Interviewer: What is the target?

Designer: A protein from unclassified Gammaproteobacteria containing the C-terminal domain of the cell division protein FtsQ/DivIB.

Interviewer: We start from a 63-residue minibinder.

Target: MKIKNTAILLILFLGFSAFSKNDENTMKNCHFLLNKESCLSQNGDFFKNKGAVKSDLVNLFGNEEDSLILIDNFYEIQKGILPHSLIIKSISKSRSGNINVLLKENQQIRLQQHKLKEQLLHLNLLLTSKKSKKLMNNFQSIDLRYKDKIAIKHF

Starting binder: MSDLEDLKEFNIPLNGDSPKYKKALELLKQGKSIEEIIKIVGLDDDFISDFSELPNEDDEPNE

The predicted pose of the binder on its target:
């Protein structure tokens, strides 16, 4: 004979759990704003953005299926440029793998997902070189997508 | 707003013959982090070739 009382307990349990879970996760775990619509955790978990949109969240733009890649791209890029006082405001990634980084001061860095680590090596060498010091003080954009050169637009 | 149209463009060649640059690429292929690579190789201006500061045009006075 199987227990019939289980169905009654499940009804009470479900009603109690539904009321508080959403608010706790949204506020605690929102680290990025994906496509201006969804909060992302550091682990790539999606949450609905029900509350205030914090203006200081990093914005990620791209396919939802690429969320973990976008998060990894952010941390890898930010780690390399933070020692040079460059702070990421947003990253956008196209379906073709073009990555546009917008910095807090509105400068741009252009990257390609393919051979990203090599491009980041070139970027870090550029940022530390004495030959490029004047350019790095007031650049508008740096394009790292070329094999044998770096293209810079400067004020 | 048209002032933004006067941005200078620079193409900075990478020096593929730099021994430090070649070492940096090898370390990257071995899976070293960029931070580790820079510590091992050091900072050096040889990896960036001399680049032209060619705005190409004379500065024109505004007045």
């Amino acid at each position: 004979m199987k227990i019939k009382n289980t169905a009654i307990l499940l009804i009470l349990f479900l009603g109690f759990s539904a009321f508080s879970k959403n608010d706790e996760n949204t506020m605690k775990n929102c680290h990025f704003l994906l496509n201006k619509e969804s909060c992302l955790s550091q682990n790539g978990d999606f949450f609905k953005n029900k509350g205030a949109v914090k203006s200081d969240l990093v914005n990620l733009f791209g396919n939802e299926e690429d969320s973990l890649i976008l998060i990894d791209n952010f941390y890898e890029i930010q780690k390399g440029i933070l020692p040079h006082s460059l702070i990421i405001k947003s990253i956008s990634k196209s379906r073709s793998g073009n990555i546009n980084v917008l910095l807090k001061e509105n400068q741009q860095i252009r990257l390609q997902q393919h051979k990203l680590k090599e491009q980041l090596l070139h970027l870090n060498l550029l940022l530390t070189s004495k030959k490029s010091k004047k350019l790095m003080n007031n650049f508008q954009s740096i394009d790292l997508r070329y094999k044998d050169k770096i293209a810079i637009k400067h004020f | 707003m048209s002032d933004l149209e006067d941005l200078k463009e620079f193409n900075i060649p990478l020096n593929g013959d730099s021994p430090k640059y070649k070492k940096a690429l090898e370390l990257l292929k071995q899976g070293k982090s960029i931070e580790e690579i820079i510590k091992i190789v050091g900072l050096d201006d040889d990896f960036i070739s001399d680049f032209s500061e060619l705005p190409n045009e004379d500065d024109e006075p505004n007045e």

Where is the site?

Designer: Mainly along the target's Lys117–Thr128 helix, its Lys149–His154 strand and neighboring loops. Every structure and outcome here is a model's prediction, unverified by measurement.

Interviewer: Each candidate makes substitutions in the template, the best binder so far. What is expected from leucine 28 to histidine, isoleucine 34 to methionine and isoleucine 48 to aspartate?

Designer: Much weaker binding is predicted, with no reliable pose. The original residues cover target Leu120, Leu121 and Leu126, which probably prefer nonpolar partners to histidine or aspartate.

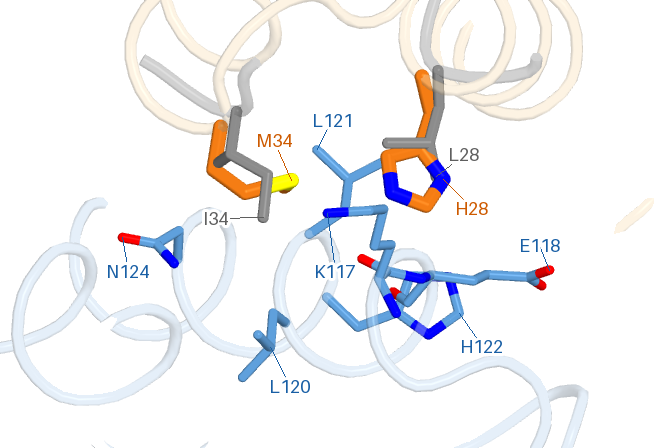
Leucine 28 to histidine and isoleucine 34 to methionine, overlaid on the earlier pose near Leu120 and Leu121 (old side chains gray, new orange, target blue). Here and below, any dashes link polar atoms that lie close in one sampled model; only those that persist from model to model count as bonds in the text.

Interviewer: Which way do asparagine 11 to alanine, leucine 54 to tyrosine and proline 61 to phenylalanine push binding?

Designer: Upward, the model predicts, so this becomes the template. Ala11 still touches target Lys149, without the hydrogen bond. Two previously unengaged loop positions join in: Tyr54 lies against target Ala151, Ile152 and Lys153, and Phe61 against Arg145 and Tyr146. Their broad rings plausibly anchor the binder's tail, though no substitution is isolated.

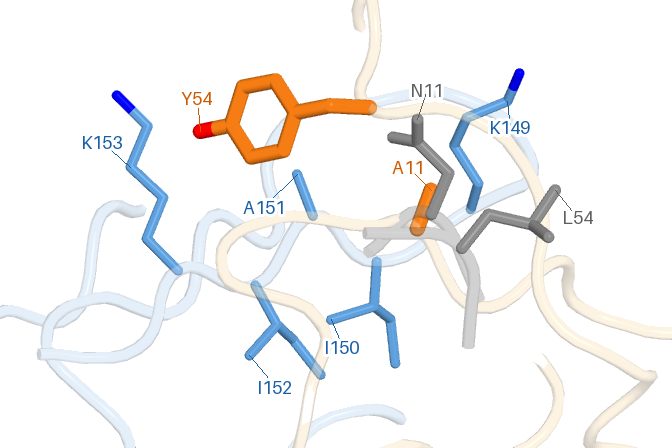
Asparagine 11 to alanine and leucine 54 to tyrosine, beside target Lys149–Lys153.

Interviewer: Do phenylalanine 10 to glutamine, alanine 24 to tyrosine and aspartate 59 to threonine improve, impair or maintain binding?

Designer: They are expected to impair it. Gln10 keeps the backbone bond to target Ile152 but loses the ring's packing against Leu135, Ile152 and His154. Thr59 forfeits a salt bridge to Lys149. Tyr24's added helix contact apparently cannot compensate.

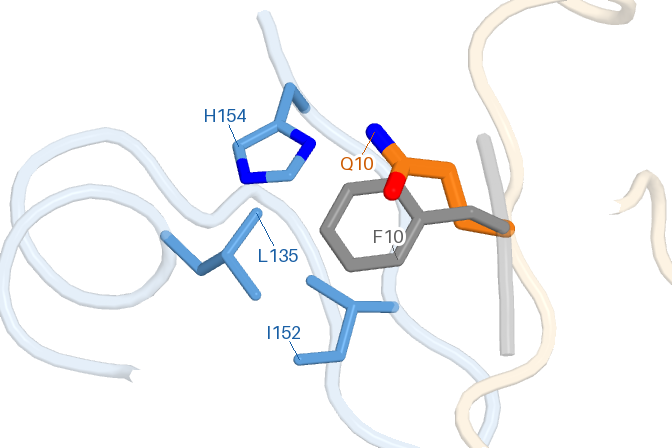
Phenylalanine 10 to glutamine, with target Leu135, Ile152 and His154.

Interviewer: What about leucine 25 to phenylalanine, phenylalanine 47 to tyrosine and phenylalanine 61 to leucine?

Designer: The model predicts weaker binding than the template's. All three keep their target partners, so the contacts leave this unexplained. Leu61 may simply cover Arg145 and Tyr146 less fully.

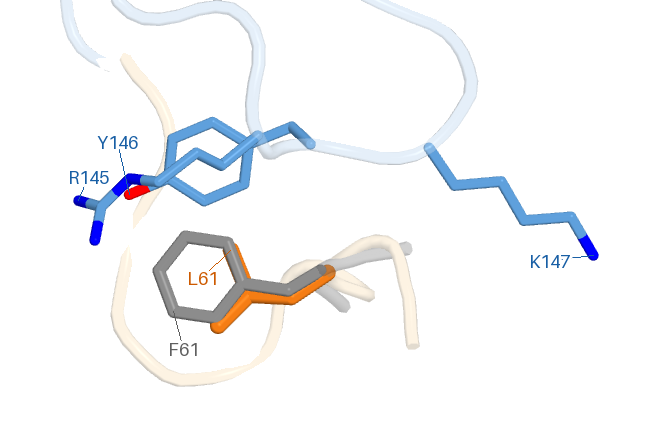
Phenylalanine 61 to leucine, near target Arg145 and Tyr146.

Interviewer: Where do alanine 24 to glutamate, aspartate 59 to glutamate and glutamate 63 to aspartate take binding?

Designer: Sharply downward, in the prediction. Contacts change little, and Glu59 still pairs with target Lys149. One possible cost is Glu24's charge beside target Leu121 and Leu125.

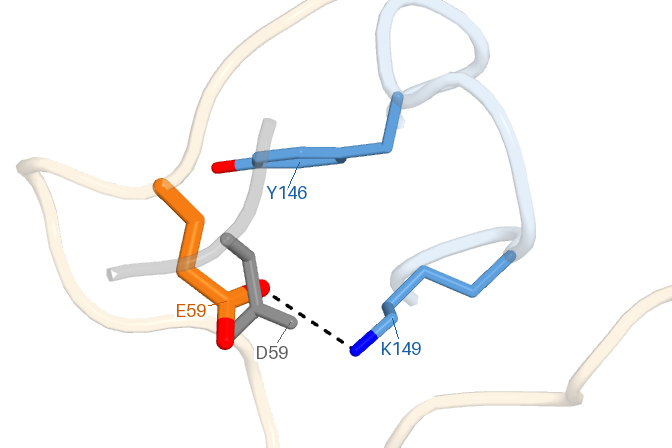
Aspartate 59 to glutamate, with target Tyr146 and Lys149.

Interviewer: How would you rate glutamate 5 to aspartate, lysine 8 to methionine and glutamate 60 to aspartate?

Designer: They are predicted to impair binding. Both aspartates lose salt bridges, Asp5 to target Lys134 and Asp60 to Lys147, perhaps through shorter reach. Met8 preserves the backbone bond to His154.

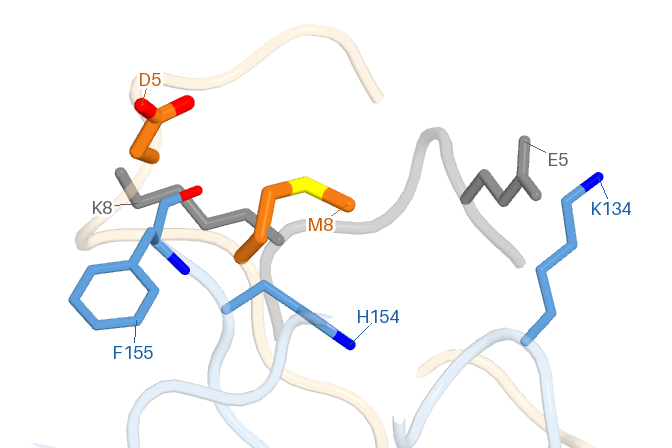
Lysine 8 to methionine and glutamate 5 to aspartate, near target Lys134 and His154.

Interviewer: What is expected of phenylalanine 10 to histidine, glutamate 35 to serine and proline 55 to glutamate?

Designer: Weaker binding is expected. Like glutamine, His10 keeps only the backbone bond, suggesting this patch wants a hydrophobic ring. Glu55 abandons proline's contacts with target Tyr146, Lys149 and Ala151. Position 35 had little contact to lose.

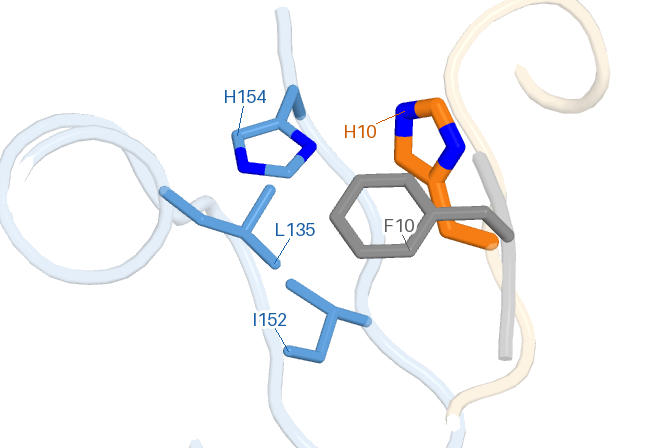
Phenylalanine 10 to histidine, with target Leu135, Ile152 and His154.

Interviewer: Which direction for leucine 43 to methionine, phenylalanine 47 to tyrosine and glutamate 60 to lysine?

Designer: Predicted binding stays about level, and the template stands. Met43 shifts from target Thr128 to Leu125, which Tyr47 still touches. Lys60 loses the Lys147 salt bridge but keeps the backbone bond, so that charge pair looks dispensable.

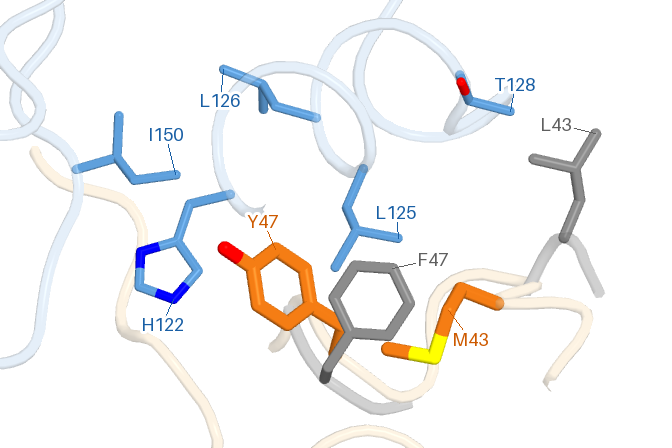
Phenylalanine 47 to tyrosine and leucine 43 to methionine, around target Leu125 and Thr128.

Interviewer: Do glutamate 9 to methionine, glutamate 35 to lysine and asparagine 62 to histidine help or hinder?

Designer: As modelled, they hinder binding. Met9 still meets target Lys153, but His62 loses asparagine's hydrogen bonds to the Arg145 backbone, possibly loosening the tail.

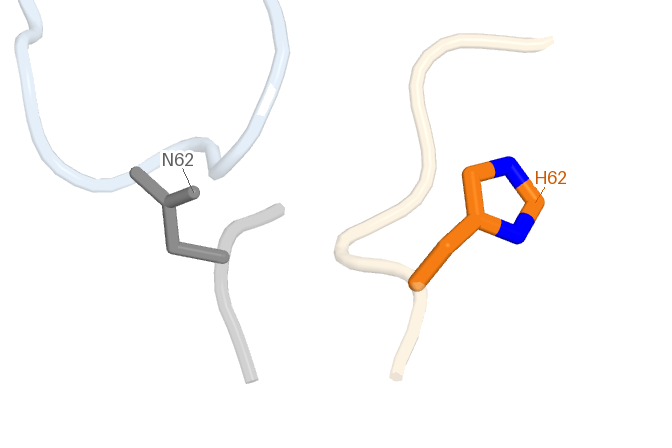
Asparagine 62 to histidine, with the old binder overlaid on the new pose.

Interviewer: What is the forecast for alanine 11 to serine, tyrosine 21 to threonine and isoleucine 38 to valine?

Designer: Far weaker binding is predicted. Ser11 stays against target Lys149, but Thr21 loses both packing and a hydrogen bond with His122, and Val38 only grazes Asn124. Smaller side chains probably leave the target helix poorly covered.

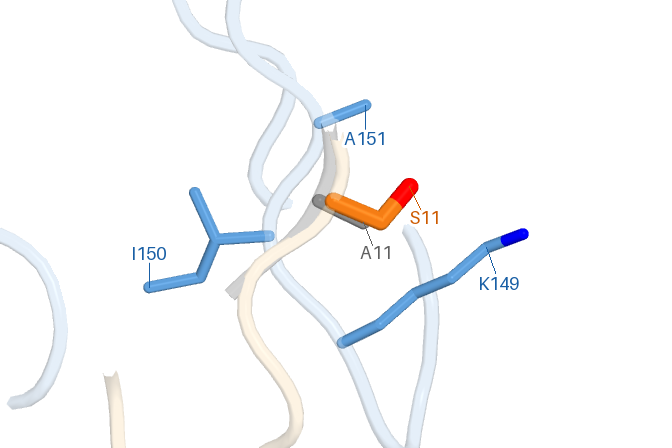
Alanine 11 to serine, beside target Lys149–Ala151.

Interviewer: Which way with glutamate 35 to glycine, glutamate 60 to phenylalanine and glutamate 63 to glutamine?

Designer: Downward, by prediction. Phe60 loses even the backbone bond to target Lys147, and Gln63 lets go of His114, suggesting a displaced tail. Glycine may also destabilize the binder's helix.

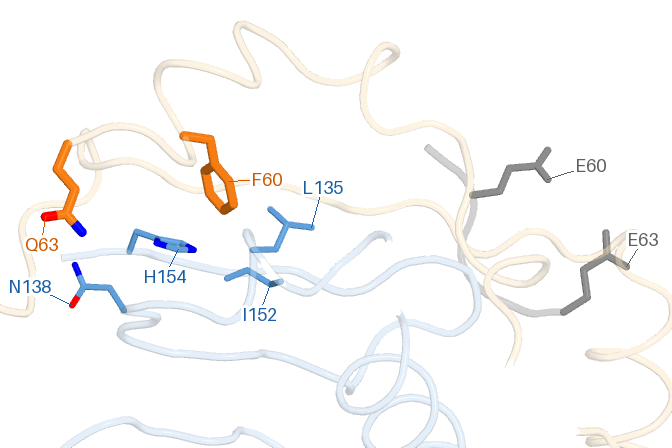
Glutamate 60 to phenylalanine and glutamate 63 to glutamine, with the old binder overlaid on the new pose and target Leu135, Asn138, Ile152 and His154 drawn.

Interviewer: Your estimate for leucine 14 to histidine, isoleucine 34 to methionine and isoleucine 48 to arginine?

Designer: They are expected to impair binding severely, and no dependable pose emerges. Leu14 spans target His122 and Ile150, between helix and strand, where polarity may fit badly. Arg48 could also repel target Lys131.

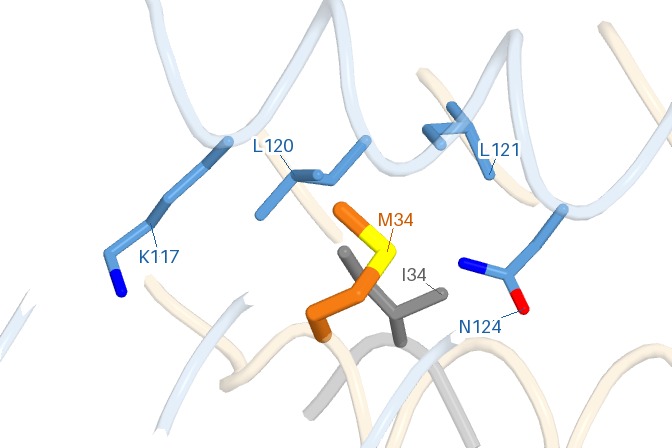
Isoleucine 34 to methionine, near target Leu120, Leu121 and Asn124.

Interviewer: How should proline 13 to glutamate, tyrosine 54 to methionine and phenylalanine 61 to glutamine fare?

Designer: The prediction is weaker binding. Position 13 remains peripheral, while Met54 leaves the target strand and Gln61 leaves Arg145 and Tyr146. That supports the rings as tail anchors.

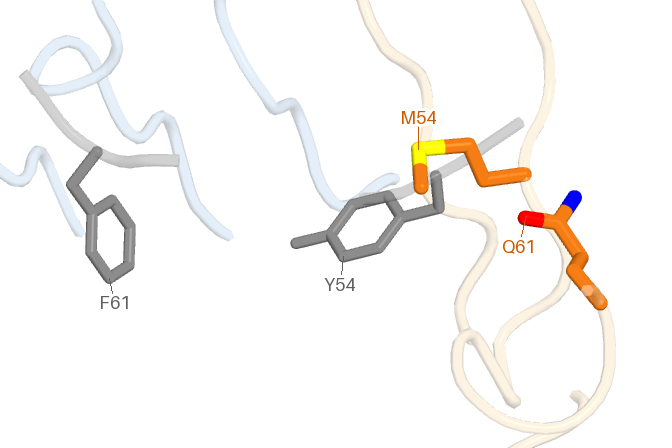
Phenylalanine 61 to glutamine and tyrosine 54 to methionine, with the old binder overlaid on the new pose.

Interviewer: Where do tyrosine 21 to tryptophan, isoleucine 48 to lysine and phenylalanine 61 to glutamate send binding?

Designer: Steeply downward, the model suggests, with placement uncertain. Tryptophan lacks tyrosine's hydroxyl and may crowd target His122, while charges replace two hydrophobic contacts. Each charged replacement for Ile48 accompanies a lost pose, though never alone.

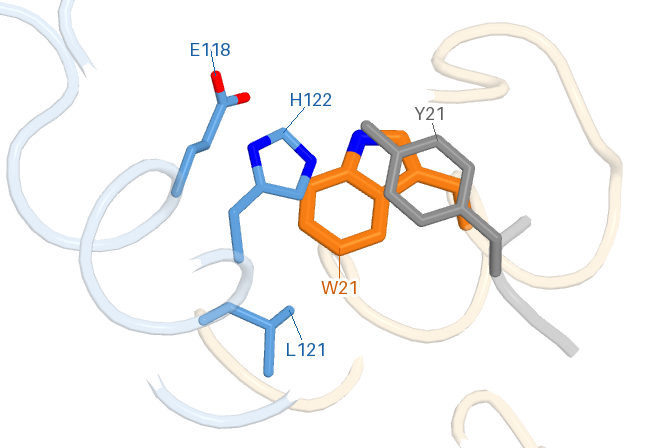
Tyrosine 21 to tryptophan, near target Glu118, Leu121 and His122.

Interviewer: What would leucine 7 to methionine, leucine 14 to serine and isoleucine 38 to glutamate do?

Designer: They are predicted to impair binding greatly, leaving no trustworthy pose. Small, polar serine probably cannot fill Leu14's place against target Ile150, and Glu38 puts charge where isoleucine met Asn124.

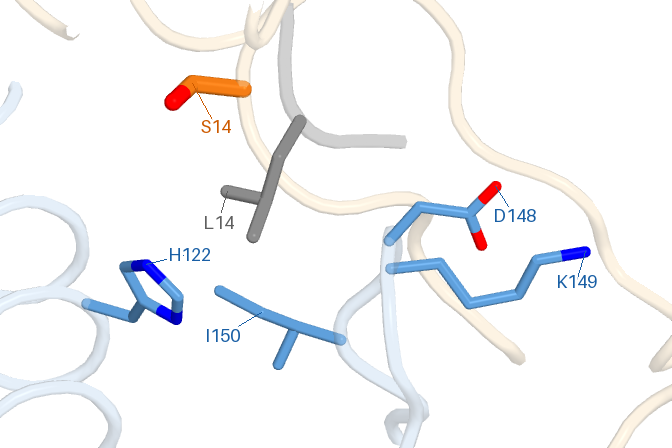
Leucine 14 to serine, overlaid on the earlier pose near target His122 and Ile150.

Interviewer: What is expected from proline 13 to lysine, glycine 16 to lysine and isoleucine 38 to phenylalanine?

Designer: Stronger binding is predicted, making this the new template. Where glycine made no lasting contact, Lys16 forms salt bridges with target Glu118 and Asp148 and hydrogen-bonds to the Lys147 backbone. Phe38 keeps Asn124 and also reaches Leu125, while Lys13 stays peripheral. Charge pairing and fuller packing may both contribute.

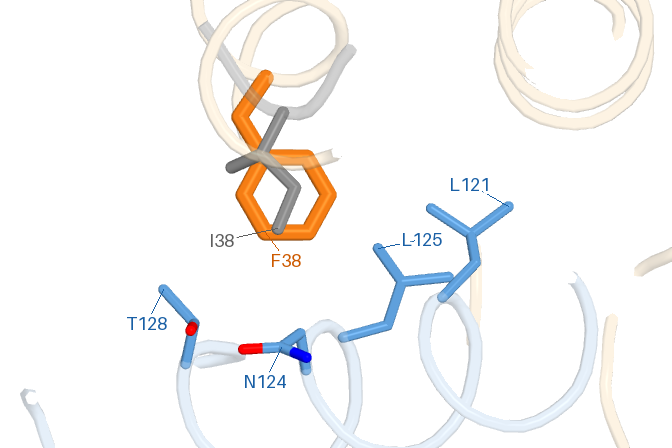
Isoleucine 38 to phenylalanine, with target Asn124 and Leu125.

Interviewer: Which way do leucine 25 to methionine, phenylalanine 47 to valine and glutamate 60 to lysine move binding?

Designer: Essentially nowhere, as modelled, so the template stays. Met25 and Val47 retain target Glu118 and Leu125 respectively, and Lys60 again keeps its backbone bond to Lys147.

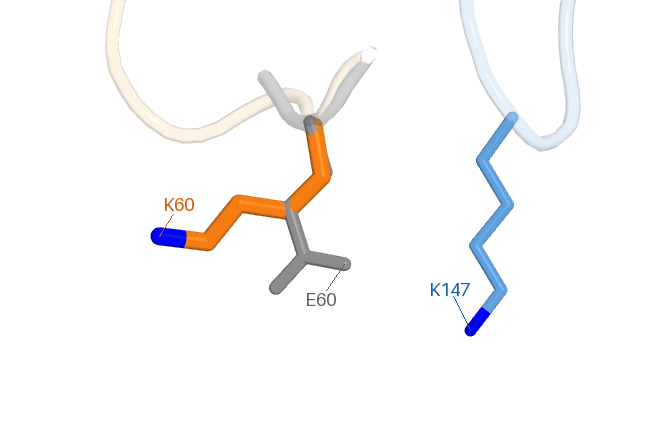
Glutamate 60 to lysine, beside target Lys147.

Interviewer: Do leucine 28 to isoleucine, proline 55 to glutamate and glutamate 63 to glutamine improve, impair or maintain it?

Designer: They are expected to impair binding. Ile28 keeps leucine's partners, but Glu55 and Gln63 disengage, and Tyr54 loses target Ile152 and Lys153. Proline's rigidity may help position its aromatic neighbor.

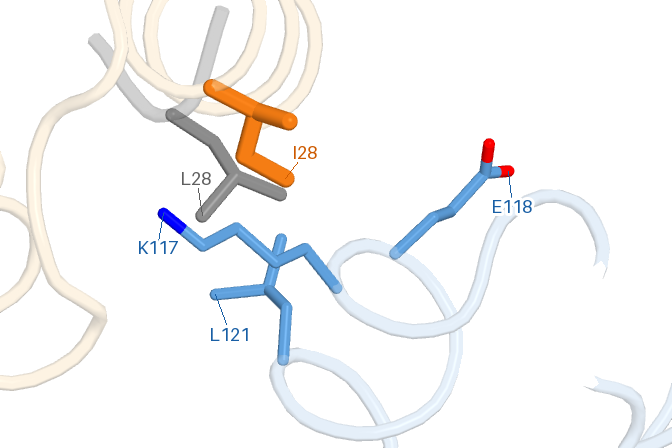
Leucine 28 to isoleucine, with target Lys117, Glu118 and Leu121.

Interviewer: And isoleucine 34 to glutamine, aspartate 46 to glutamate and aspartate 59 to serine?

Designer: The model predicts weaker binding. Polar Gln34 only brushes target Leu120 and Leu121, which isoleucine covered, and Ser59 loses the Lys149 salt bridge. Either could matter; position 46 was scarcely engaged.

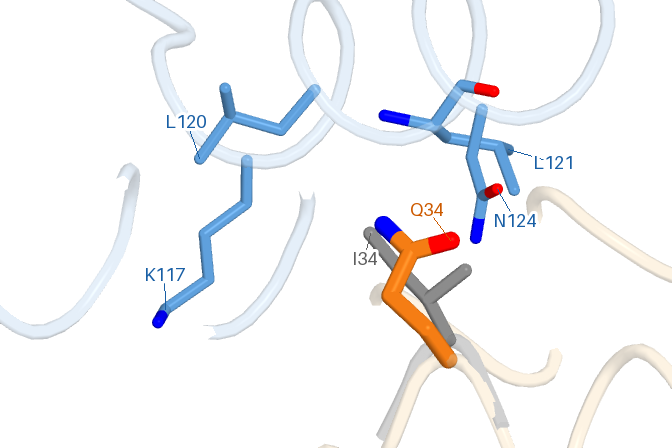
Isoleucine 34 to glutamine, near target Leu120, Leu121 and Asn124.

Interviewer: Which design comes out best?

Designer: The one carrying Ala11, Lys13, Lys16, Phe38, Tyr54 and Phe61. It has a confidently modelled interface and is predicted to bind better than the start.

Its sequence: MSDLEDLKEFAIKLNKDSPKYKKALELLKQGKSIEEIFKIVGLDDDFISDFSEYPNEDDEFNE

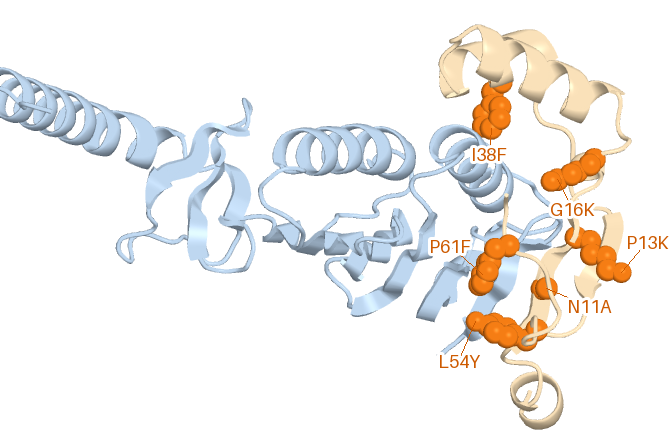
The final complex, target pale blue and binder pale orange, with changed side chains as orange spheres.

Interviewer: What does this target want from a binder?

Designer: The predictions favor a binder strand paired with the target's, with hydrophobic Phe10, Ile12 and Leu14. Against the target helix, they favor Tyr21 at His122 and nonpolar bulk at binder positions 28, 34 and 38. Binder Lys16 suits the target's acidic Glu118 and Asp148, and binder Asp59 suits Lys149. The tail does best with rings at 54 and 61, Pro55 and Asn62.

Binder positions 25, 43 and 47 accept some hydrophobic alternatives, and 60 accepts lysine. Since substitutions come in groups, individual effects remain inferences, but the predictions argue against polar residues at 10, 14 or 34, charge at 24 or 48, and shrinking the side chains at 21 and 38.